Interviewer: Our target is the ribonuclease P protein component from a Bacteroidota bacterium, possibly a single domain of it. Target sequence: MVTPRKTFRKHERLTGRDAINALMKEGSAMNDRPLRVVGFLTPAPDGAPARVAFAIPKRHVRSAVDRNRIRRRMREAYRLEKDRWYQALNNAGTRCVWLFIWQSAEIPAYKGVHSKLVRLADRWLRTNLPKG
The binder is a 63-residue miniprotein. Starting binder: MPPSNQRIRIAIEAAMAMAEEDGNEEIADALDALAESVKKGKADESEVIEEVFELLDRIEEKQ

Structure prediction before any mutation:
Amino acid sequence: MVTPRKTFRKHERLTGRDAINALMKEGSAMNDRPLRVVGFLTPAPDGAPARVAFAIPKRHVRSAVDRNRIRRRMREAYRLEKDRWYQALNNAGTRCVWLFIWQSAEIPAYKGVHSKLVRLADRWLRTNLPKG
Amino acid sequence: MPPSNQRIRIAIEAAMAMAEEDGNEEIADALDALAESVKKGKADESEVIEEVFELLDRIEEKQ
């Protein structure tokens, strides 16, 4: 009956031209191979604390099946950990936009995807959120 | 501000992620082809970004 907090909902997805423009011009980037994140803080008052997209460039992973598998693993890791990041954003009184980009031809096990995503998101927040 | 090639890459990758999340593989493939064209040095930033947004507009409502 109760909707699980671990779902990945439509309003959590990156949308809109303005978000893409801001990522291009103002995005703060970090790398932790095989992942890169580009993101920015925004004071937008509505929606989820973060809006996110997961890119798996074809030049790195040719197979659509493999790209879909990697995407699903990143979404699953995000879905399971997002509430913790959302609490940090809410406590800091801000929102963010994230683009996670896969940068390796290797397709690690789910645990490898999960740990790298979590570590990168945690580091991005530690670096970019104001101290509070 | 990042260099032009990085800005272009970010825009295409973000748009491709959005198209694939929406299940629109035709638009995702078009964005990938655009990325290949850019690697060959065939387009300037404003033209590429305009194409990216035109492709994203096709996702929204006309399907």
């Amino acid at each position: 009956m109760v909707t699980p907090r671990k779902t990945f909902r439509k309003h959590e997805r990156l949308t809109g031209r303005d978000a893409i423009n801001a990522l291009m011009k103002e995005g703060s980037a970090m790398n932790d191979r095989p992942l890169r994140v580009v993101g920015f803080l925004t004071p937008a008052p509505d929606g989820a604390p973060a809006r996110v997209a997961f890119a798996i460039p074809k030049r790195h992973v040719r197979s659509a099946v493999d790209r879909n598998r990697i995407r699903r693993r990143m979404r699953e890791a995000y879905r399971l950990e997002k509430d913790r990041w959302y609490q940090a954003l809410n406590n800091a009184g801000t929102r963010c936009v994230w683009l996670f980009i896969w940068q390796s031809a290797e397709i690690p096990a789910y645990k490898g995807v999960h740990s790298k995503l979590v570590r990168l998101a945690d580091r991005w927040l530690r670096t970019n959120l104001p101290k509070g | 501000m990042p260099p032009s090639n990085q800005r272009i890459r970010i825009a295409i990758e973000a748009a491709m992620a959005m198209a694939e999340e929406d299940g629109n593989e035709e638009i995702a493939d078009a964005l990938d082809a655009l990325a290949e064209s850019v690697k060959k040095g065939k387009a300037d930033e404003s033209e590429v970004i305009e194409e990216v947004f035109e492709l994203l507009d096709r996702i929204e409502e006309k399907q």
Where do the two meet?

Designer: On the target, the site combines a helix around I20, L23 and M24, a strand surface including V38, A53, F54, A55 and I101, and a rim of positive charge: R13, R17, K58, R59, R67, R71 and R75. The binder has three helices. Helix 1 covers most of the site, with I10, A14, A17 and M18 on greasy ground and E13, E20 and E21 facing arginines. D32 on helix 2 pairs with K58, and F53 on helix 3 sits against R17, I20 and N21. Everything we say about structure or binding comes from computer prediction; nothing here is measured.

Interviewer: The first design is P2K, in the loop before helix 1, where P2 rests on the target's K25. How would you characterise its binding?

Designer: Impaired, by prediction. K2 finds no steady partner on the target, and two neighbours lose ground: M1 leaves K25 and I10 leaves M24. A likely reason is that lysine brings positive charge towards a target lysine. The starting design remains the reference.

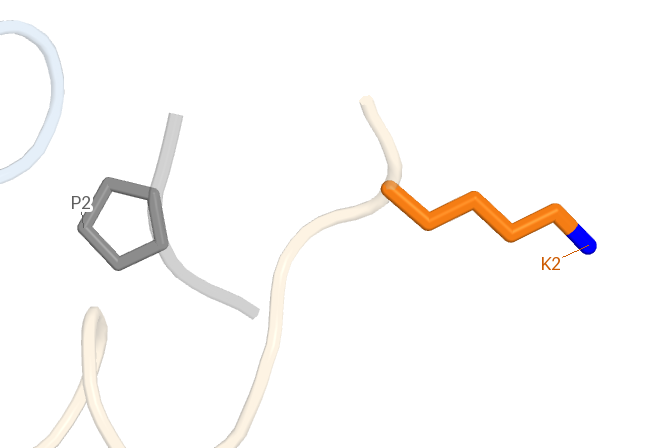
Close-up of P2K, the earlier binder laid onto the new pose, with the old side chain gray, the new one orange, and no target residue close enough to appear in the target's blue. Each close-up shows one of several predicted models, with close polar atoms joined by dashes; the text follows the consensus of the predictions, so the two can differ.

Interviewer: Next is E20Q, on helix 1. E20 forms salt bridges with the target's R67 and R71. Is this a gain-of-binding variant?

Designer: Yes, it is predicted to gain binding. Q20 gives up both salt bridges, but its side chain hydrogen-bonds to the backbone of I56. Binder residue E21 also picks up a salt bridge with R71, while A14 loses its contact with L99. Perhaps the neutral amide suits that backbone partner better than a charged acid does. E20Q becomes the reference.

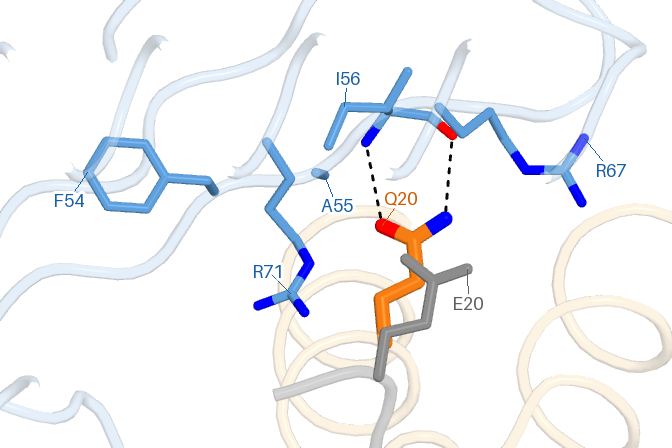
Close-up of E20Q with target residues F54, A55, I56, R67 and R71.

Interviewer: Now four swaps together: I10Y, M18N and Q20M on helix 1, and D32K on helix 2. Tighter, looser or the same?

Designer: Much looser, as predicted. The model doesn't settle on a reliable pose, so the new contacts can't be read. In the reference, I10 sits against L23, M24 and V38, M18 against L14, T15 and I20, Q20 bonds to I56's backbone, and D32 lies on K58. D32K may hurt by placing a positive charge near that lysine, but the swaps can't be separated. The reference stands.

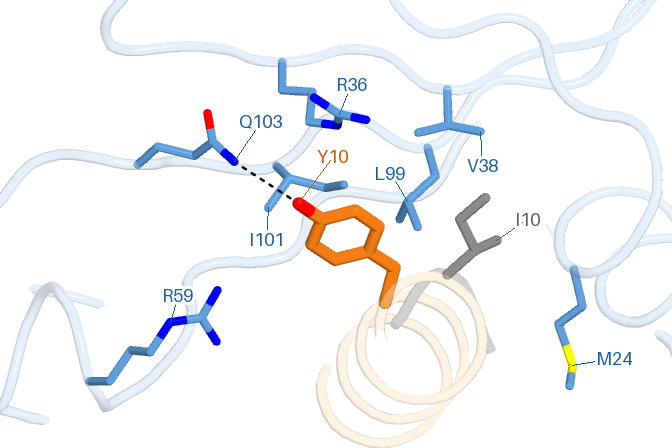
Close-up of I10Y with target residues M24, R36, V38, R59, L99, I101 and Q103.

Interviewer: What is the binding outcome of M18I alone, also on helix 1?

Designer: Unchanged, as far as the prediction can tell. I18 keeps L14 but loses its contacts with T15 and I20. Both side chains are hydrophobic, which may be why the smaller contact costs so little. The swap is not carried forward.

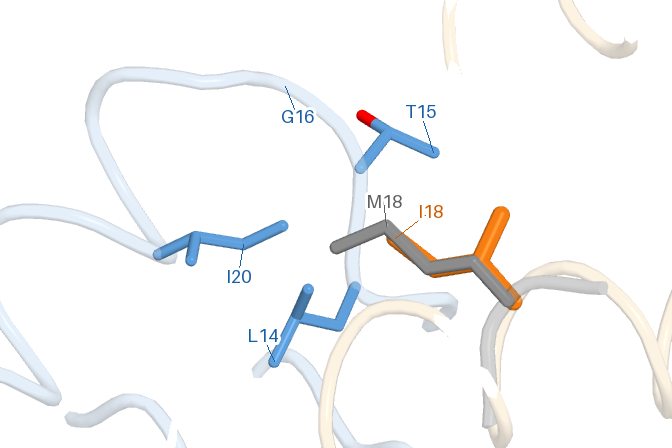
Close-up of M18I with target residues L14, T15, G16 and I20.

Interviewer: E13H, again on helix 1, replaces an acid that bridges to the target's R59 and touches I101. Does it gain binding?

Designer: No, predicted binding is neutral. H13 keeps I101 and loses the salt bridge, but binder residue E36 now pairs with R59. That replacement may balance the loss. M1 also leaves K25, and R9 no longer sits near the like-charged R36. We keep E13 in the reference.

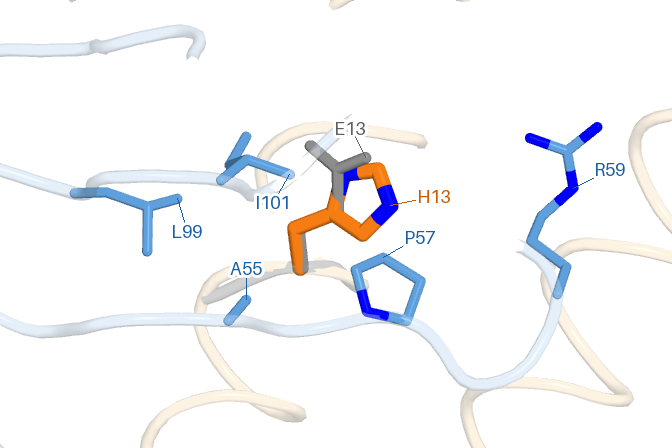
Close-up of E13H with target residues A55, P57, R59, L99 and I101.

Interviewer: Another group: P2Q in the leading loop, E21I on helix 1, D29Q on helix 2 and F53L on helix 3. What's the verdict?

Designer: Much looser in the prediction, again without a trustworthy pose. The reference has P2 on K25, E21 against R13 and bridged to R71 and R75, D29 bridged to K58, and F53 on R17 and I20. E21I and D29Q both remove negative charge facing positive residues, a plausible source of trouble, though no single swap can be blamed. The reference is unchanged.

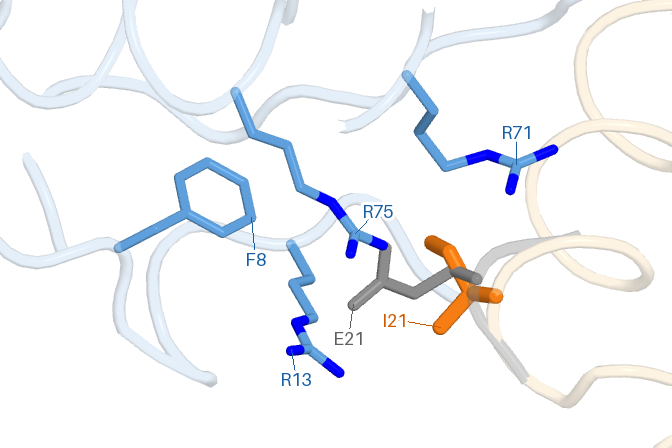
Close-up of E21I with target residues F8, R13, R71 and R75.

Interviewer: How does binding fare with R7Y and M18Y on helix 1 plus F53E and L56V on helix 3?

Designer: It is predicted to be impaired. Y7 still touches M24, but Y18 keeps only T15, and E53 has just a faint contact with R17. V56 gains I20, R9 gains R36 and D32 gains R59. E13 trades its R59 bridge for one with R36, while M1 loses K25 and A17 loses F54. Swapping an aromatic ring for a charge at position 53 may weaken the packing, but the group hides each share. Nothing is carried forward.

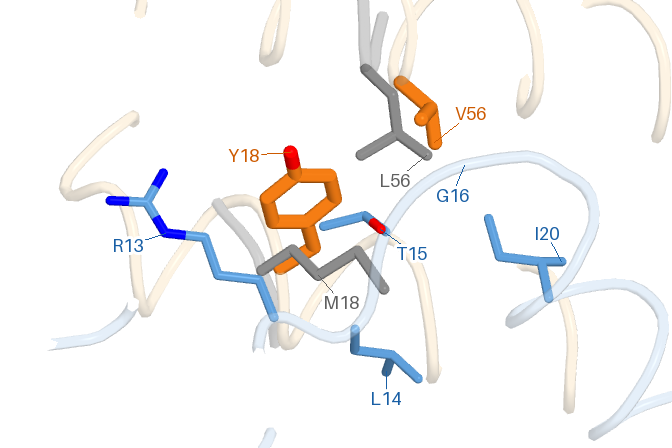
Close-up of M18Y and L56V with target residues R13, L14, T15, G16 and I20.

Interviewer: Q20W takes the glutamine we adopted on helix 1 and makes it a large aromatic. Is it a gain-of-binding variant?

Designer: No, the prediction shows a large loss. W20 lies on R71, but the hydrogen bond to I56's backbone is gone. So are E21's bridge to R71 and M16's contact with P57. The likely problem is that tryptophan's bulk doesn't replace the polar contact. Q20 stays.

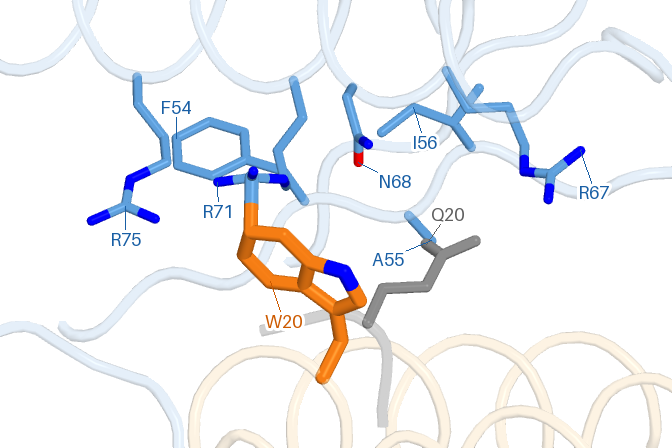
Close-up of Q20W with target residues F54, A55, I56, R67, N68, R71 and R75.

Interviewer: A11F enlarges a small helix 1 residue that sits on M24. Tighter, looser or the same?

Designer: Looser, according to the model, even though F11 reaches I20 and N21 as well as M24. R7 also gains hydrogen bonds to the backbones of M24 and K25, and E36 gains R59. Against that, I10 loses M24 and M1 loses K25. The large ring may push its neighbours aside, but the contacts don't fully explain the result. A11 stays in the reference.

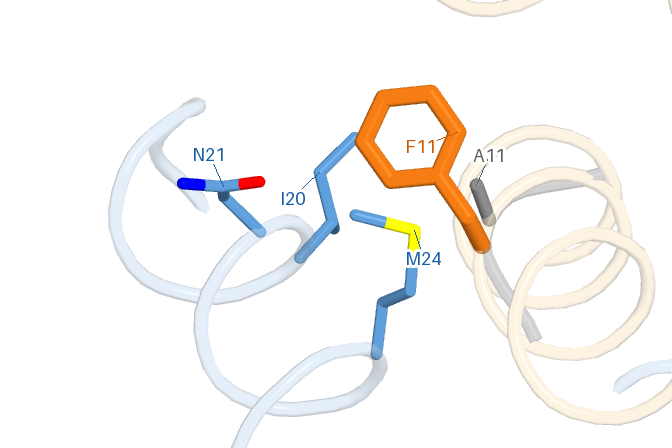
Close-up of A11F with target residues I20, N21 and M24.

Interviewer: Then A17K and M18Q on helix 1, E25K on helix 2 and E45D on helix 3. How would you characterise the outcome?

Designer: Binding is predicted to be severely impaired, and the pose is too uncertain to interpret. In the reference, A17 nestles on A53, F54 and A55, M18 covers L14, T15 and I20, E25 bridges to R67, and E45 only grazes M24. E25K probably sets like charges against each other at R67, but the group doesn't isolate it. The reference holds.

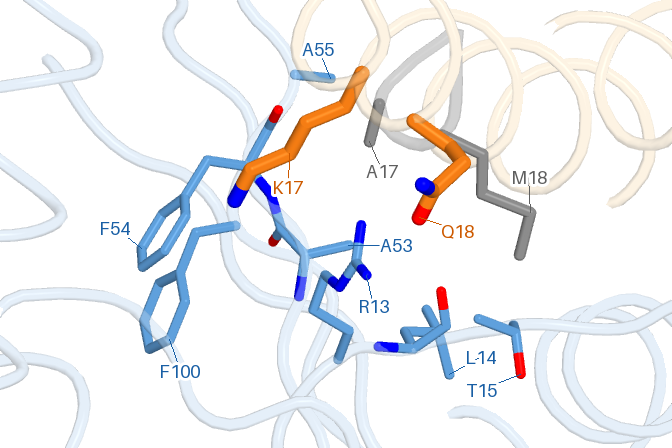
Close-up of M18Q and A17K, laid onto the earlier design's pose, with target residues R13, L14, T15, A53, F54, A55 and F100.

Interviewer: R7N is a single swap near the start of helix 1, where R7 touches M24. Does it gain binding?

Designer: No, it is predicted to lose binding. N7 still touches M24, yet M1 lets go of K25 and I10 of M24. Asparagine's shorter side chain may support this edge less well, but the contacts give only a partial explanation. R7 remains.

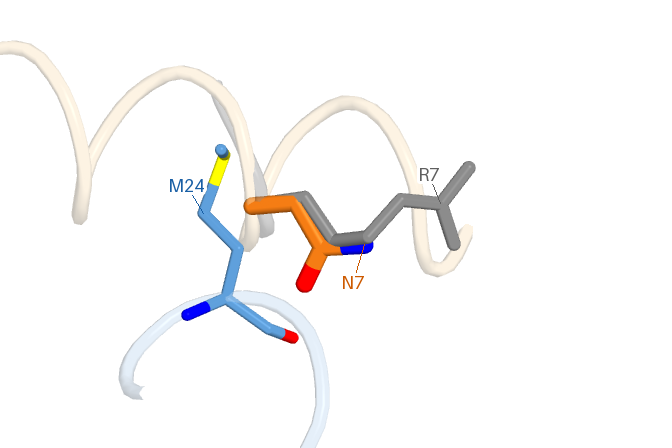
Close-up of R7N with target residue M24.

Interviewer: The next design combines I10V, Q20K and E21Y on helix 1 with E25P on helix 2. Your verdict?

Designer: Far looser, by prediction. V10 keeps only L23. K20 loses the bond to I56's backbone and lies on R71, where like charges probably repel. Y21 touches F8, R13 and R75 but has no salt bridges, and P25 loses the bridge to R67. E13 gains P57 and A14 gains L99, while M1 and M16 lose K25 and P57. The separate effects can't be untangled, and the reference stays put.

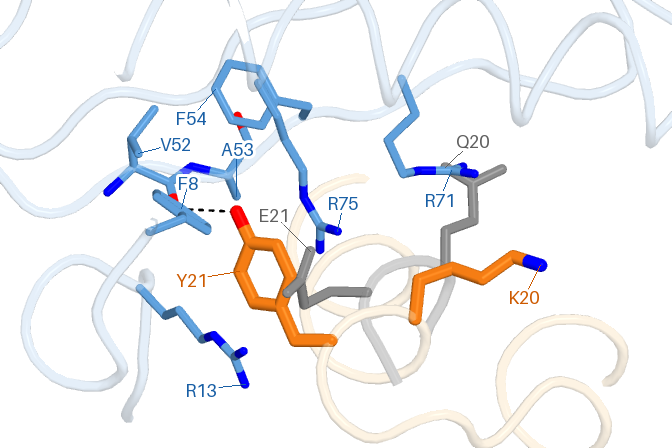
Close-up of E21Y and Q20K with target residues F8, R13, V52, A53, F54, R71 and R75.

Interviewer: Consider R7Q, E13H and A15V on helix 1, joined by K39I on helix 2. What happens to binding?

Designer: It improves, in the prediction. Q7 keeps M24 and adds a side-chain hydrogen bond to its backbone. H13 keeps I101 without the R59 bridge, V15 still only brushes I20, and I39 now rests on R59. On helix 3, L56 gains R17 and E60 bonds to G16's backbone. M1 loses K25 and M18 loses L14. The new polar bond at position 7 may help, but credit belongs to the group; E13H alone was neutral. All four swaps join E20Q in the new reference.

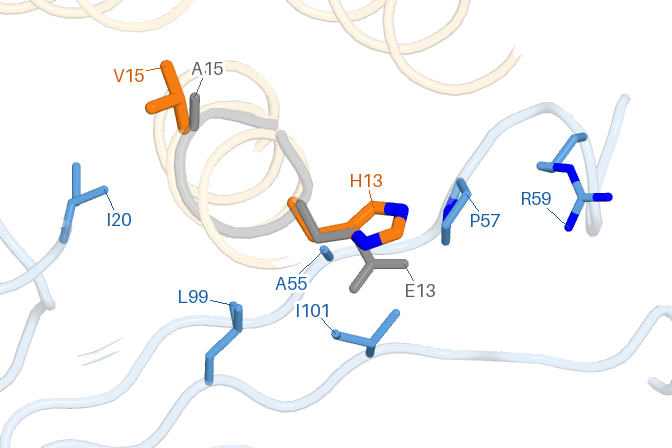
Close-up of E13H and A15V with target residues I20, A55, P57, R59, L99 and I101.

Interviewer: From that reference, A17V adds a little bulk on helix 1. Is it a gain-of-binding variant?

Designer: No, predicted binding drops sharply. V17 keeps A53 and A55 but loses F54. H13 moves from I101 to P57, M16 loses P57, and Q20 loses its bond to I56's backbone. V15 gains I20 and F53 gains N21, without rescuing the design. Position 17 probably has little room for a larger side chain. A17 is kept.

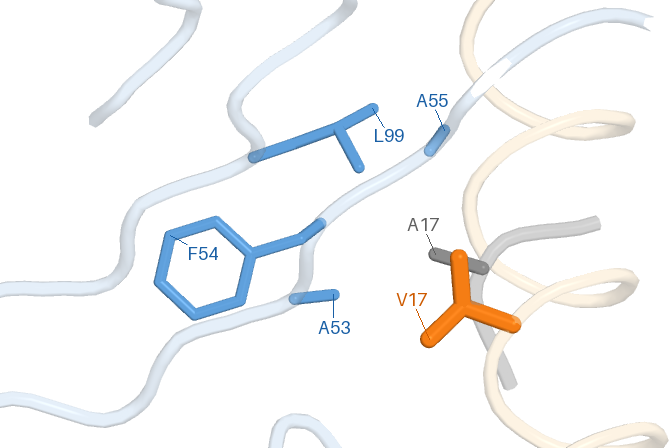
Close-up of A17V with target residues A53, F54, A55 and L99.

Interviewer: Q6E, I10W and M18F on helix 1 come with E60H on helix 3. Tighter, looser or the same?

Designer: About the same, as modelled. E6 gains a salt bridge with R36, a sensible pairing of opposite charges. W10 keeps V38 but trades L23 for G27 and A29, and F18 trades T15 for I20. V15 also gains I20, while A14 loses it. H60 drops the bond to G16's backbone, and E21 loses its contact with R13 and its bridge to R71. Gains and losses seem to offset, so the reference is unchanged.

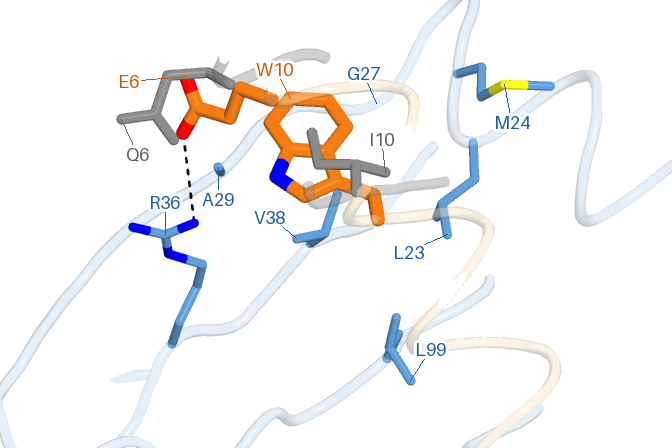
Close-up of I10W and Q6E with target residues L23, M24, G27, A29, R36, V38 and L99.

Interviewer: How about Q7E, H13L and M16I on helix 1, with E50K on helix 3?

Designer: Predicted binding is unchanged. E7 replaces Q7's backbone bond with a salt bridge to K25, and still touches M24. L13 covers P57 and I101, but I16 leaves P57 for a faint touch on A55, and I10 loses V38. Position 50 has no steady target contact either way. Opposite charges at E7 and K25 may offset losses elsewhere. None of these swaps is adopted.

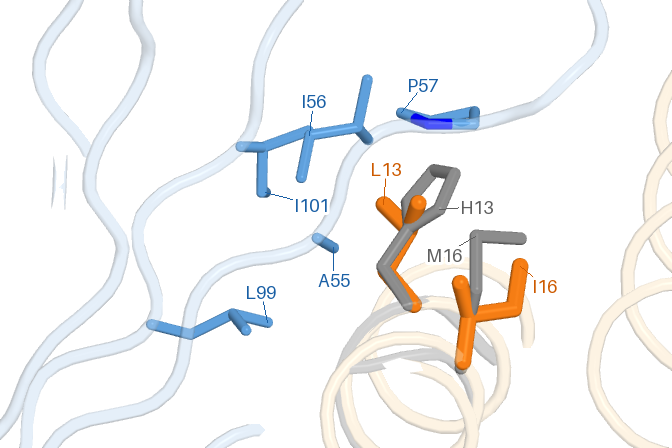
Close-up of H13L and M16I with target residues A55, I56, P57, L99 and I101.

Interviewer: And A17S and E21D on helix 1, E36M on helix 2 and F53L on helix 3: does this group gain binding?

Designer: No, it is predicted to lose binding. S17 keeps all three of A17's contacts. D21 keeps R71 and R75 but loses R13, and L53 keeps R17 but loses I20. M36 settles on R59, D32 gains a bridge there, and M18 loses T15. The smaller side chains at 21 and 53 may simply reach less of the target, though the group leaves that unproven. The reference survives.

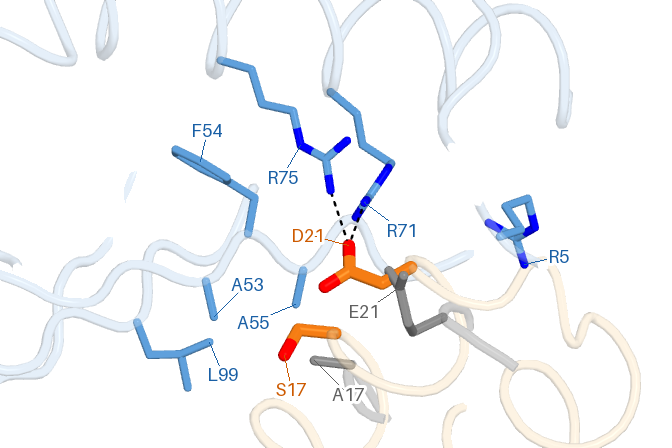
Close-up of A17S and E21D with target residues R5, A53, F54, A55, R71, R75 and L99.

Interviewer: So which design finishes best?

Designer: The one carrying E20Q, R7Q, E13H, A15V and K39I. It is predicted to bind far better than the starting design. Final binder: MPPSNQQIRIAIHAVMAMAQEDGNEEIADALDALAESVIKGKADESEVIEEVFELLDRIEEKQ

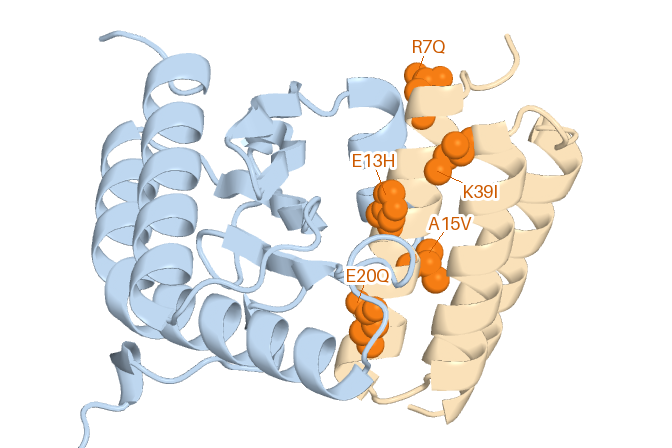
The whole final complex, with the target pale blue, the binder pale orange, and side chains that differ from the start shown as orange spheres.

Interviewer: What does this target want from a binder?

Designer: The predictions favor a first helix that is small and greasy at its centre. Keep alanine at 17, against A53, F54 and A55: valine alone costs a lot, and the groups with lysine or serine there also lose. Alanine at 11 is favored over phenylalanine. Position 18 seems to want a hydrophobic side chain; isoleucine alone is neutral, while groups with asparagine or glutamine fail badly. Isoleucine at 10 is a sound default, though tryptophan appears in a neutral group.

At 20, glutamine reaching I56's backbone is favored over glutamate and, strongly, over tryptophan. At 21, glutamate suits the arginines R13, R71 and R75; every group replacing it does worse, but none isolates it. The same caution applies to phenylalanine at 53, over R17 and I20, and to the acids at 25, 29 and 32 facing R67 and K58.

Position 13 is forgiving: glutamate and histidine come out level when tested alone. At 7, glutamine belongs to the improved group, while asparagine alone does worse than arginine.

Above all, avoid bulk at 17 and be wary of adding positive charge beside the target's lysines and arginines. P2K is the only isolated example of that, so treat the wider rule as a strong suspicion.